# Editing a minibinder against a Halobacillus polyketide cyclase

A glutamate on a loop of the Halobacillus polyketide cyclase stood out at the binding site. In the starting model, a 69-residue minibinder surrounded it with a tryptophan, a tyrosine and an arginine. Nothing was measured in a laboratory, and all the structures and effects on binding described here were computed.

Target sequence: MFEAKTVSVTINRPMEEVYRFVHEPMNLPAWAKSFCLSVAKKDDEWVVETEDGPATIRFVDDNSYGVLDHYVAMGEGAEILNPMRVIHNGPGCEVLFTLFRLPEVPEDHFMLDAAMVANDLQMLKETLEL

Starting binder: MENMTPAELWAEIRRLLDELKAFDAAGNKDRRERRRIARRLKRVVRRYIAVRGAFPLFLLMTIMRYANQ

Structure prediction before any mutation:
């Protein structure tokens, strides 16, 4: 069992609208600024250009439960699962992204990852609330 | 490396990163040798992810950029 940190943001937009926006990989460049420079669909895969080389991203299938889990692989490497949710908060929503601290990973690297996610979630809020 | 623990794999990742840093700091121009070190680093990272099922994404991006220089 690993230490967990859930990074979240409150967005004053309907949950379903936020879900649709995030679940569409073509929208990644607008908000996932720490990760995505550009995105394109190639051979049934979504390929993301990052500052540090190409990646692929695959969201779980469309669902009505707010599940935004996605798998990322850098180059031809193994996939990393990112647990992500959007849930109702009255007329708006909460977007949740959970990171797990691996025992080998120093705290500063873990906290840097969490900060980069928080920055991207803040950008998502700003983009959608315009 | 099929029997290495996650801690051993992590230590090897760090060692190979230090090896690349030392290689570059020495001004070594042997691109074939640099590629050999980088390929091993990528294999160990891939094995770590296979065993742990996760890796800090932004650290992974940094490692891959350095390996691909």
């Amino acid at each position: 069992m690993f230490e967990a940190k859930t990074v979240s943001v409150t967005i004053n937009r309907p949950m379903e609208e936020v879900y649709r926006f995030v679940h569409e990989p073509m929208n990644l460049p607008a908000w996932a600024k720490s990760f995505c420079l550009s995105v394109a669909k190639k051979d049934d895969e979504w390929v993301v250009e990052t500052e540090d080389g190409p990646a692929t991203i695959r969201f779980v299938d469309d669902n009505s439960y707010g599940v935004l889990d996605h798998y990322v692989a850098m180059g031809e490497g193994a996939e990393i699962l990112n647990p992500m949710r959007v849930i109702h908060n009255g007329p708006g929503c909460e977007v949740l992204f959970t990171l797990f601290r691996l025992p080998e990973v120093p705290e500063d690297h873990f906290m840097l990852d969490a900060a980069m996610v928080a920055n991207d979630l803040q950008m998502l809020k700003e983009t959608l609330e315009l | 490396m099929e029997n290495m623990t996650p801690a051993e794999l992590w230590a090897e990742i760090r060692r190979l990163l230090d090896e690349l840093k030392a290689f570059d700091a020495a001004g070594n121009k042997d691109r074939r040798e640099r590629r050999r070190i980088a390929r091993r680093l990528k294999r160990v990272v891939r094995r770590y992810i296979a065993v742990r099922g996760a890796f800090p994404l932004f650290l992974l991006m940094t490692i891959m950029r350095y390996a691909n220089q």

That glutamate was target Glu104, met by Trp10 from the binder's first helix and by Tyr48 and Arg52 from its second. A binder loop carrying Phe55 and Pro56 led into the third helix, whose backbone hydrogen-bonded to target Asp113 and whose side chains lay against target Phe35, Met74 and Met116. Each step edited the current lead, initially the starting binder, and was judged against it.

## Step 1: Pro56→Gly + Phe58→Arg

Pro56→Gly + Phe58→Arg underperformed heavily in silico and was discarded. Binder Pro56 had rested on target Val105, while binder Phe58 had touched target Met116 and bonded through its backbone to target Asp113. The variant could not be placed reliably on the target. Glycine may have loosened the loop, or arginine may have put charge on a nonpolar surface.

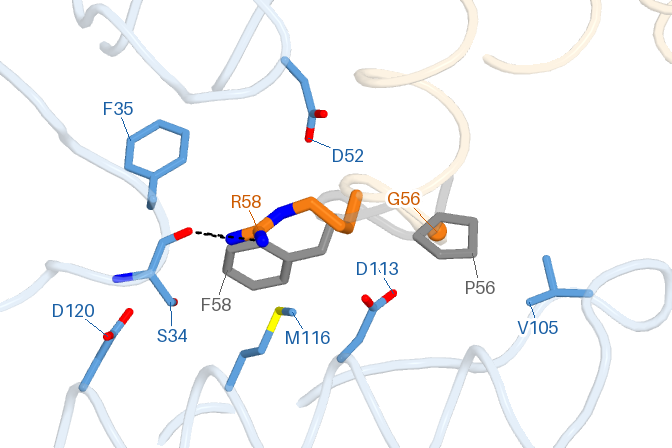
Binder edits Pro56→Gly + Phe58→Arg, with old side chains in gray, new ones in orange, and target residues including Val105, Asp113 and Met116 in blue. The close-ups each come from a single predicted structure, whose polar contacts are dashed; the text follows the consensus of the predictions, so the two can differ.

## Step 2: Tyr66→Gln

Tyr66→Gln was predicted to stabilize the complex and was carried forward. Neither residue at this third-helix position made a lasting target contact. Elsewhere, binder Arg46 came to rest on target Ala78 and binder Met64 on target Met74, so the benefit may have come indirectly, through a shift in how the helices sat.

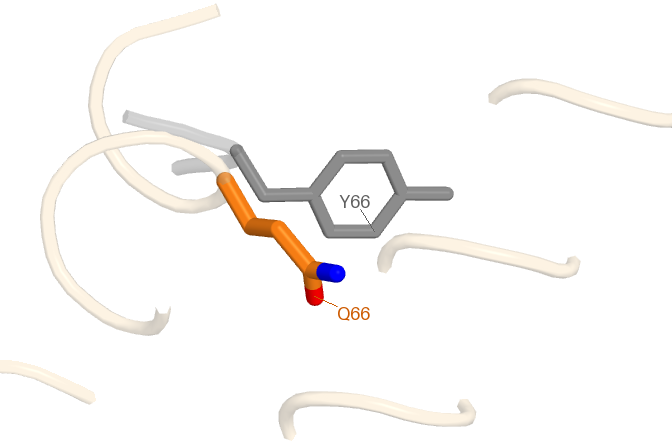
Binder edit Tyr66→Gln, with no target residue near enough to draw.

## Step 3: Trp10→Asn + Phe55→Tyr + Leu60→Phe

With Trp10→Asn + Phe55→Tyr + Leu60→Phe, the binder underperformed the current lead by a wide margin in silico. Binder Trp10 had covered target Glu104 and Val105 and hydrogen-bonded to the glutamate's backbone. Binder Phe55 had grazed target Ile80 and Leu102, and binder Leu60 had lain against target Met74 and Ile80. No dependable binding mode emerged, and with separate patches altered together, no single edit could be blamed.

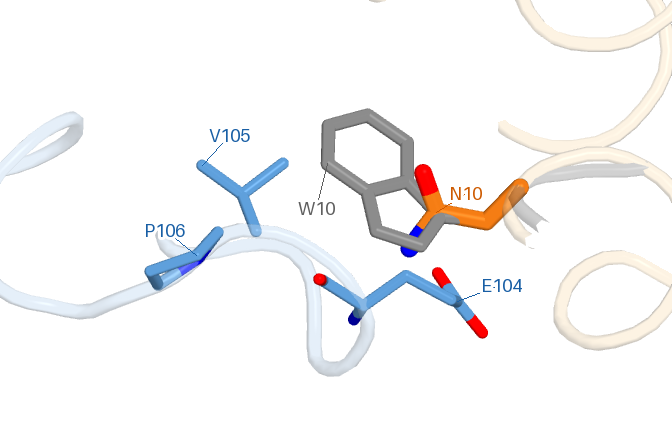
Binder edit Trp10→Asn, laid onto the earlier pose beside target Glu104, Val105 and Pro106.

## Step 4: Pro6→Lys + Arg46→Thr + Phe55→Tyr

Pro6→Lys + Arg46→Thr + Phe55→Tyr was predicted to destabilize the complex severely and was dropped. Binder Pro6 and Phe55 had touched the target only lightly, whereas binder Arg46 had reached target Ala78 and hydrogen-bonded to the backbone of target Glu76. Threonine was probably too short to do the same, but the variant's placement was too uncertain to show it. Phe55→Tyr, shared with step 3, was another suspect.

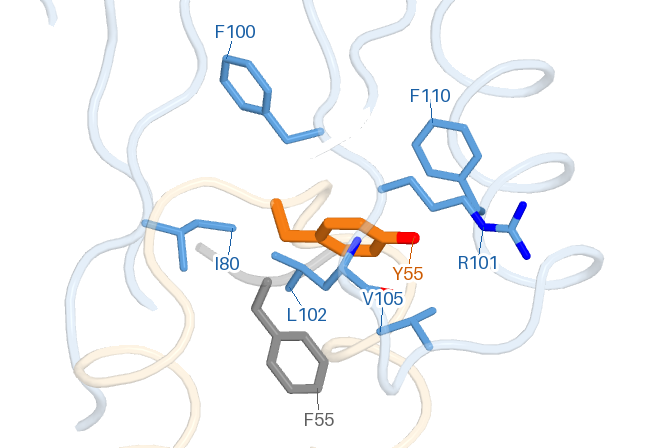
Binder edit Phe55→Tyr, laid onto the earlier pose near target Ile80, Leu102 and Phe110.

## Step 5: Phe55→Val

On its own, Phe55→Val underperformed sharply in silico and was not kept. Valine brushed target Ile80 and Leu102 much as phenylalanine had. Binder Ala54 left target Leu102 and binder Arg46 left target Ala78, while binder Leu59 gained target Val105. The light contacts at position 55 did not explain so large an effect; a side chain branched close to the backbone may have reshaped the loop.

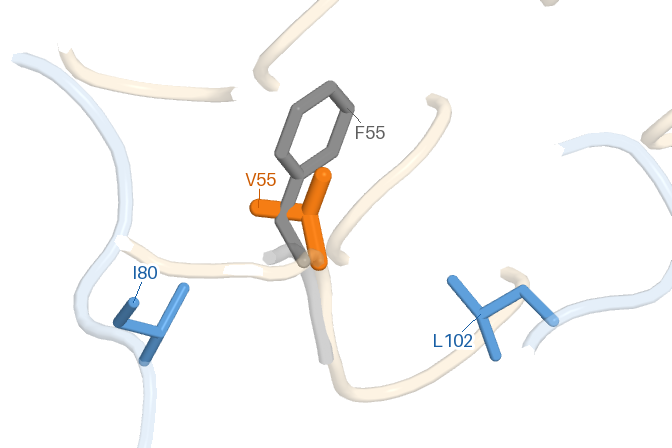
Binder edit Phe55→Val beside target Ile80 and Leu102.

## Step 6: Trp10→Tyr

Trp10→Tyr roughly matched the current lead in silico and was not adopted. Tyrosine gave up the hydrogen bond to the backbone of target Glu104 but lay across target Glu104, Val105 and Pro106. Binder Arg46 also slipped off target Ala78. The hydrogen bond appeared dispensable as long as an aromatic ring covered this target loop.

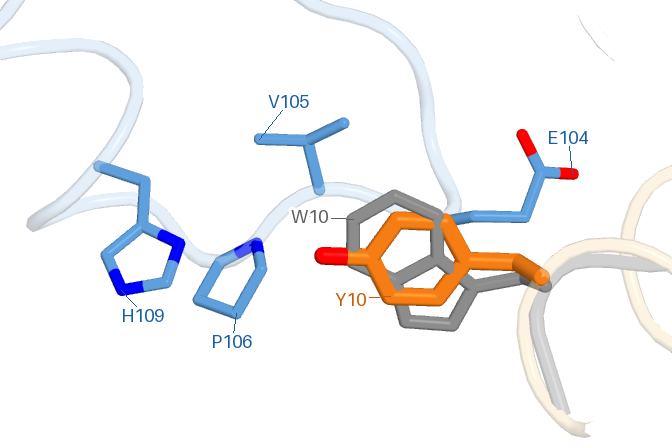
Binder edit Trp10→Tyr with target Glu104, Val105, Pro106 and His109.

## Step 7: Met64→Lys

Met64→Lys was predicted to destabilize the complex greatly, so methionine stayed. Lysine still reached target Met74 from the third helix, but binder Arg46, Arg52 and Ala54 parted from target Ala78, Phe2 and Leu102, respectively. A charged tip likely suited the nonpolar methionine poorly and may have nudged the whole binder.

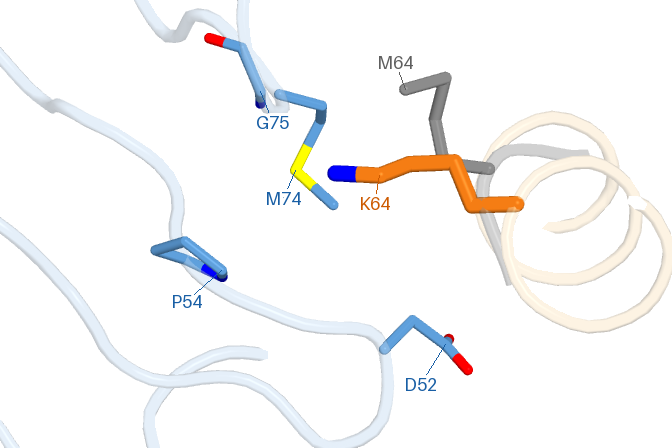
Binder edit Met64→Lys near target Asp52 and Met74.

## Step 8: Leu17→Trp + Phe58→Tyr

The pair Leu17→Trp + Phe58→Tyr underperformed in silico and was set aside. Binder Trp17, like the leucine before it, found no steady partner. Binder Tyr58 added a hydrogen bond to target Asp120 but lost phenylalanine's contact with target Phe35, and the contacts gained in step 2 disappeared. The new polar bond may not have repaid the lost packing.

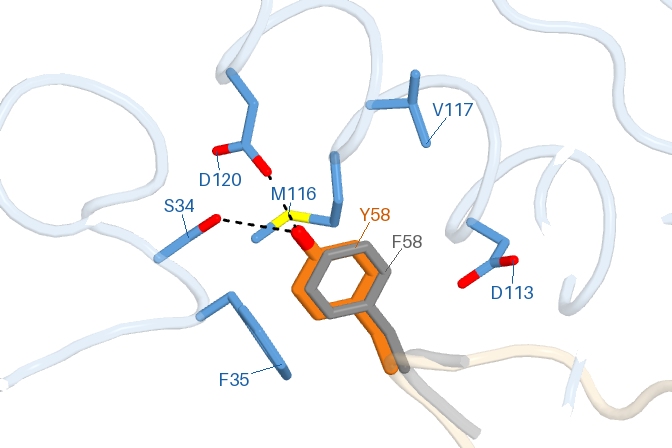
Binder edit Phe58→Tyr among target Phe35, Asp113, Met116 and Asp120.

## Step 9: Trp10→Ser

Trp10→Ser underperformed badly in silico and went no further. Serine touched only target Glu104, losing both the backbone hydrogen bond and the contact with target Val105. Since tyrosine had shed the same bond at no evident cost, the missing ring surface was the likelier cause.

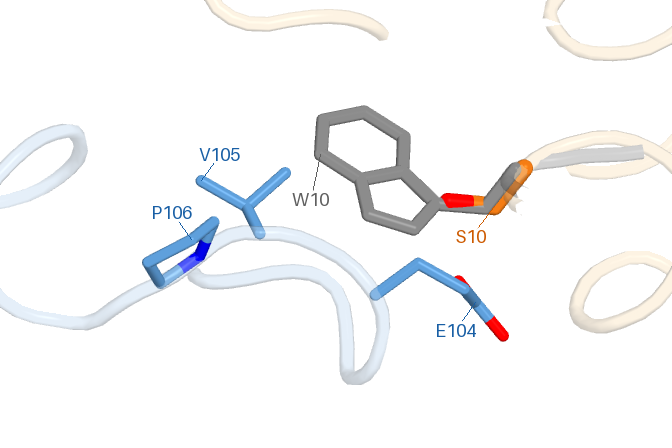
Binder edit Trp10→Ser facing target Glu104, Val105 and Pro106.

## Step 10: Phe55→Pro

For Phe55→Pro, the prediction was a strongly destabilized complex, and the current lead stood. Phenylalanine had only skimmed target Ile80 and Leu102, yet with proline the binder found no convincing seat. Proline removes the ring's broad surface and restricts the backbone, which again suggested that binder Phe55 helped shape its loop.

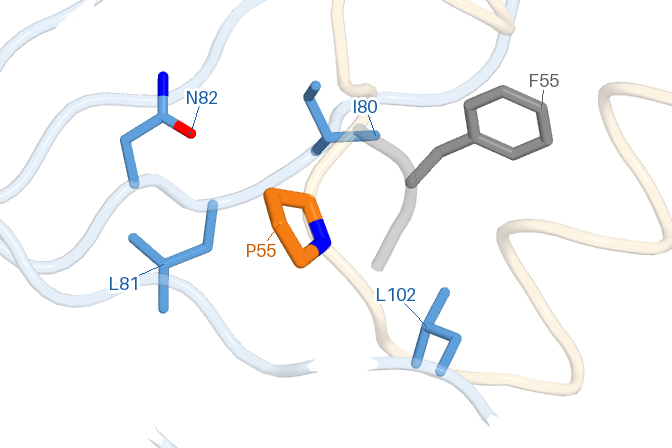
Binder edit Phe55→Pro, laid onto the earlier pose near target Ile80, Asn82 and Leu102.

## Step 11: Trp10→Tyr + Ala50→Lys + Thr62→Ser

Trp10→Tyr + Ala50→Lys + Thr62→Ser outperformed in silico and became the current lead. Binder Tyr10 covered target Glu104 and Val105 without tryptophan's hydrogen bond. In the second helix, binder Lys50 just reached target Ala78, where alanine had made no steady contact. In the third, binder Ser62 grazed target Asp52 as threonine had.

Because Trp10→Tyr alone had been neutral, the gain probably needed at least one of its companions. Extra positive charge might suit this acidic target, but these faint contacts offered no clear explanation.

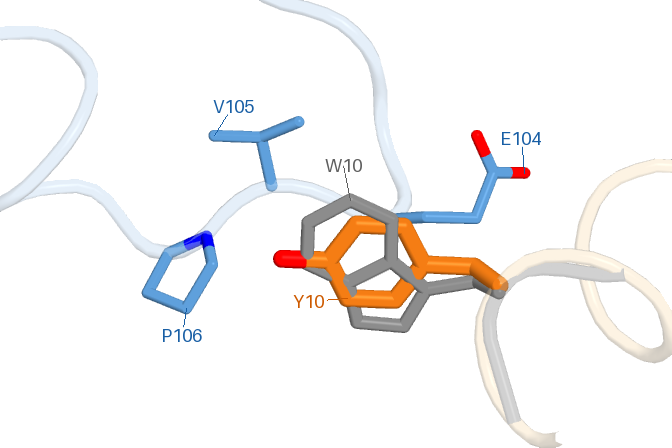
Binder edit Trp10→Tyr against target Glu104, Val105 and Pro106.

## Step 12: Leu57→Phe + Phe58→Tyr

Leu57→Phe + Phe58→Tyr was predicted to destabilize the complex by a large margin and was rejected. Binder Phe57 kept leucine's contacts and added target Val72. Binder Tyr58 bonded to target Asp120 but left target Ser34 and Phe35, and binder Met61 lost target Thr50. Enlarging adjacent side chains may have crowded the start of the third helix.

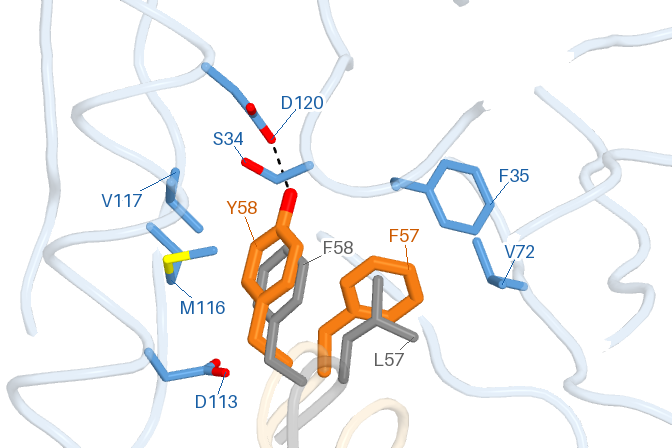
Binder edits Leu57→Phe + Phe58→Tyr with target Phe35, Val72, Asp113 and Asp120.

## Step 13: Leu17→Trp + Tyr48→His + Phe58→Tyr

In silico, Leu17→Trp + Tyr48→His + Phe58→Tyr underperformed, leaving the current lead in place. Binder His48 preserved the hydrogen bond to target Glu104 but not tyrosine's packing against target Leu102. Binder Trp17 had no steady partner, and binder Tyr58 traded target Phe35 for target Asp120. Binder Arg52, Ala54 and Leu60 also lost target Pro103, Leu102 and Ile80, respectively, suggesting a looser fit around the binder's loop.

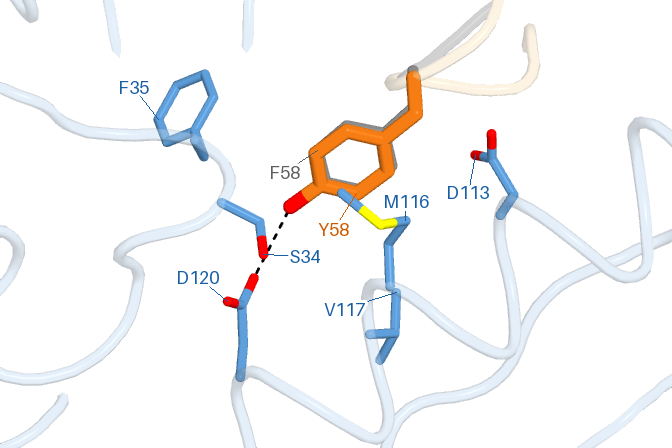
Binder edit Phe58→Tyr near target Ser34, Phe35, Met116 and Asp120.

## Step 14: Phe55→Val

Repeated on the newer lead, Phe55→Val again underperformed heavily in silico and was discarded. Binder Phe55 had by now settled against target Ile80, and the valine variant yielded no trustworthy arrangement. The preference for phenylalanine thus held in both backgrounds, perhaps for its reach as well as its effect on the loop.

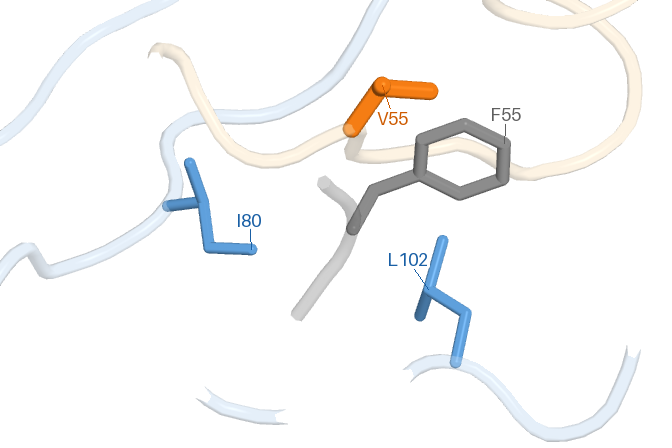
Binder edit Phe55→Val with target Ile80 and Leu102.

## Step 15: Leu17→Trp + Phe58→Tyr

Leu17→Trp + Phe58→Tyr was predicted to stabilize the complex this time, and both edits joined the current lead. Binder Trp17 reached target His109, which leucine had not. Binder Tyr58 retained all of phenylalanine's partners, including target Phe35, and added target Val117 without bonding to target Asp120. Binder Tyr10 gained packing and a hydrogen bond with target His109, and binder Pro6 settled on target Glu104. Meanwhile, binder Ile49 left target Ala78 and Ile80, and binder Arg52 left target Phe2.

The same pair had underperformed in step 8, so its value depended on the edits from step 11. Plausibly, binder Tyr10 and Trp17 together drew the first helix toward target His109. This variant also differed from that of step 13 only by keeping binder Tyr48, which singled out histidine as the liability there.

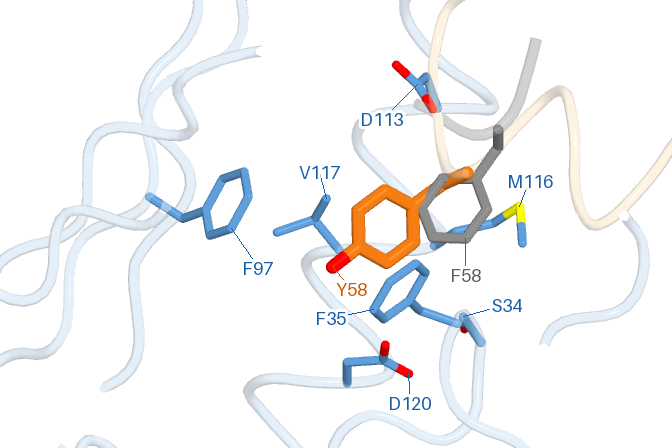
Binder edit Phe58→Tyr among target Phe35, Phe97, Met116 and Val117.

## Step 16: Arg65→Leu

Arg65→Leu was predicted to destabilize the complex severely and was not retained. Arginine had formed a salt bridge from the third helix to target Glu51, whereas leucine merely leaned on target Asp52. The second helix gained contacts, but binder Tyr10 lost target His109 and binder Pro6 lost target Glu104. The salt bridge had probably helped set the binder's orientation, a job leucine could not do on an acidic loop.

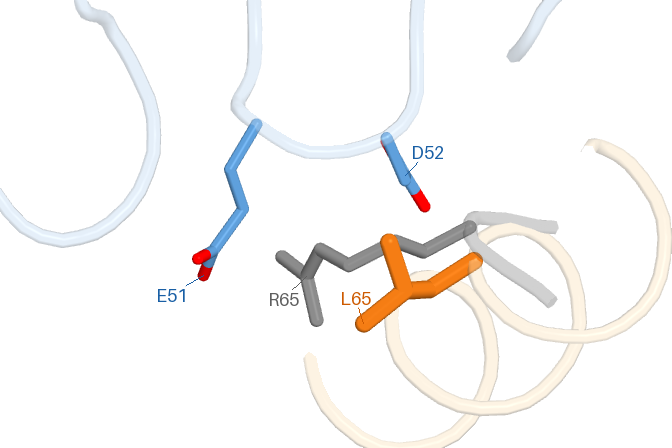
Binder edit Arg65→Leu beside target Glu51 and Asp52, with the old binder laid onto the new pose.

## Step 17: Tyr10→Thr

Tyr10→Thr greatly underperformed the current lead in silico, so tyrosine stayed. Its ring had spanned target Glu104, Val105, Pro106 and His109, with a hydrogen bond to the histidine. With threonine, the binder could not be positioned with confidence. As with serine, a small polar side chain seemed unable to replace an aromatic one.

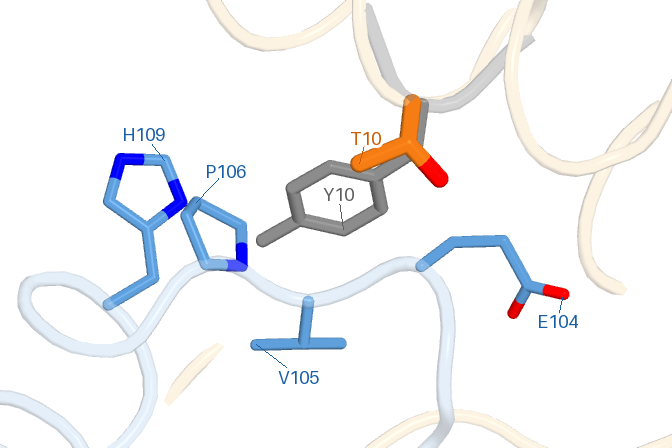
Binder edit Tyr10→Thr, laid onto the earlier pose by target Glu104, Val105, Pro106 and His109.

## Step 18: Asn68→Gln

Asn68→Gln underperformed in silico and was dropped. Near the end of the third helix, both residues hydrogen-bonded to the backbone of target Glu51. Binder Arg14 gained target Pro106, while binder Tyr58 stopped packing against target Asp113. The longer side chain may have displaced the helix, though the contacts left the cause unclear.

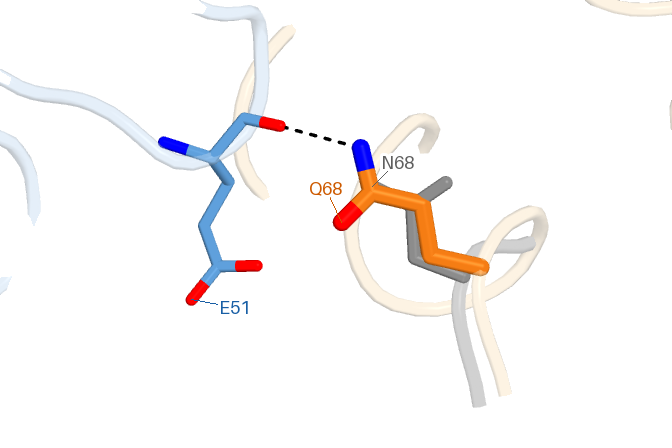
Binder edit Asn68→Gln next to target Glu51.

## Step 19: Arg14→Glu + Trp17→Arg

Together, Arg14→Glu + Trp17→Arg were predicted to destabilize the complex, and neither was kept. Binder Arg14 had formed a salt bridge with target Asp108 and, like binder Trp17, had touched target His109. Neither replacement held a steady contact. Binder Tyr10 also lost the histidine, as the second helix regained earlier partners. Repulsion from target Asp108, loss of the tryptophan ring, or both may have released the first helix.

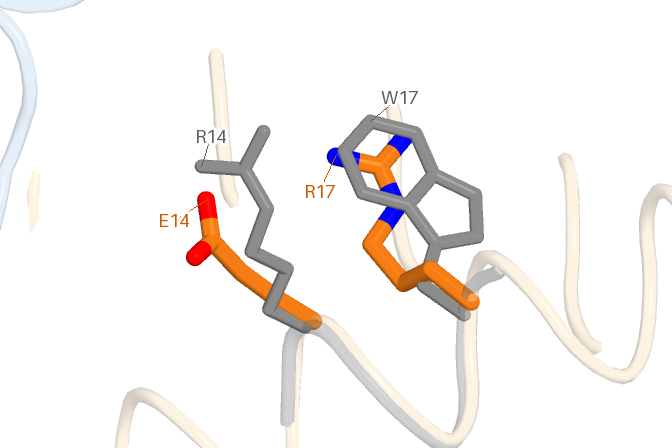
Binder edits Arg14→Glu + Trp17→Arg, with the old binder laid onto the new pose and no target residue near enough to draw.

## The final design

The best design came from step 15 and carried Trp10→Tyr + Leu17→Trp + Ala50→Lys + Phe58→Tyr + Thr62→Ser + Tyr66→Gln. It far outperformed the starting binder in silico, and its interface was predicted with confidence.

Final binder: MENMTPAELYAEIRRLWDELKAFDAAGNKDRRERRRIARRLKRVVRRYIKVRGAFPLYLLMSIMRQANQ

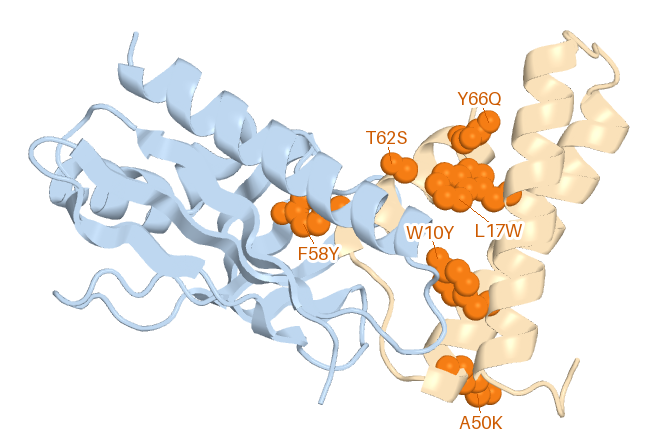
The whole final complex, with the target in pale blue, the binder in pale orange and side chains that differ from the start as orange spheres.

## What this target wants from a binder

The predictions favored aromatic cover for the target stretch from Leu102 to His109. That meant tyrosine or tryptophan at binder position 10 and tyrosine over histidine at 48, with binder Arg52 pairing with target Glu104. Binder Trp17 and Tyr58 helped as a pair, but only after the edits of step 11.

Along the third helix, the favored design laid binder Leu57, Tyr58 and Met61 against target Phe35 and offered backbone hydrogen bonds to target Asp113. Around this core, arginines met acids: binder Arg65 with target Glu51, the best-supported case, binder Arg14 with target Asp108, and binder Arg46 with target Asp52.

The predictions also favored keeping binder Phe55, Met64 and Asn68, and placing glutamine at 66, although positions 55 and 66 made no steady contact in the final model. They argued against small polar residues at binder position 10, valine or proline at 55, lysine at 64 and leucine at 65. Every variant in which binder Tyr58 left target Phe35 for a hydrogen bond to target Asp120 underperformed in silico, so the predictions favored preserving that aromatic packing over gaining the polar bond.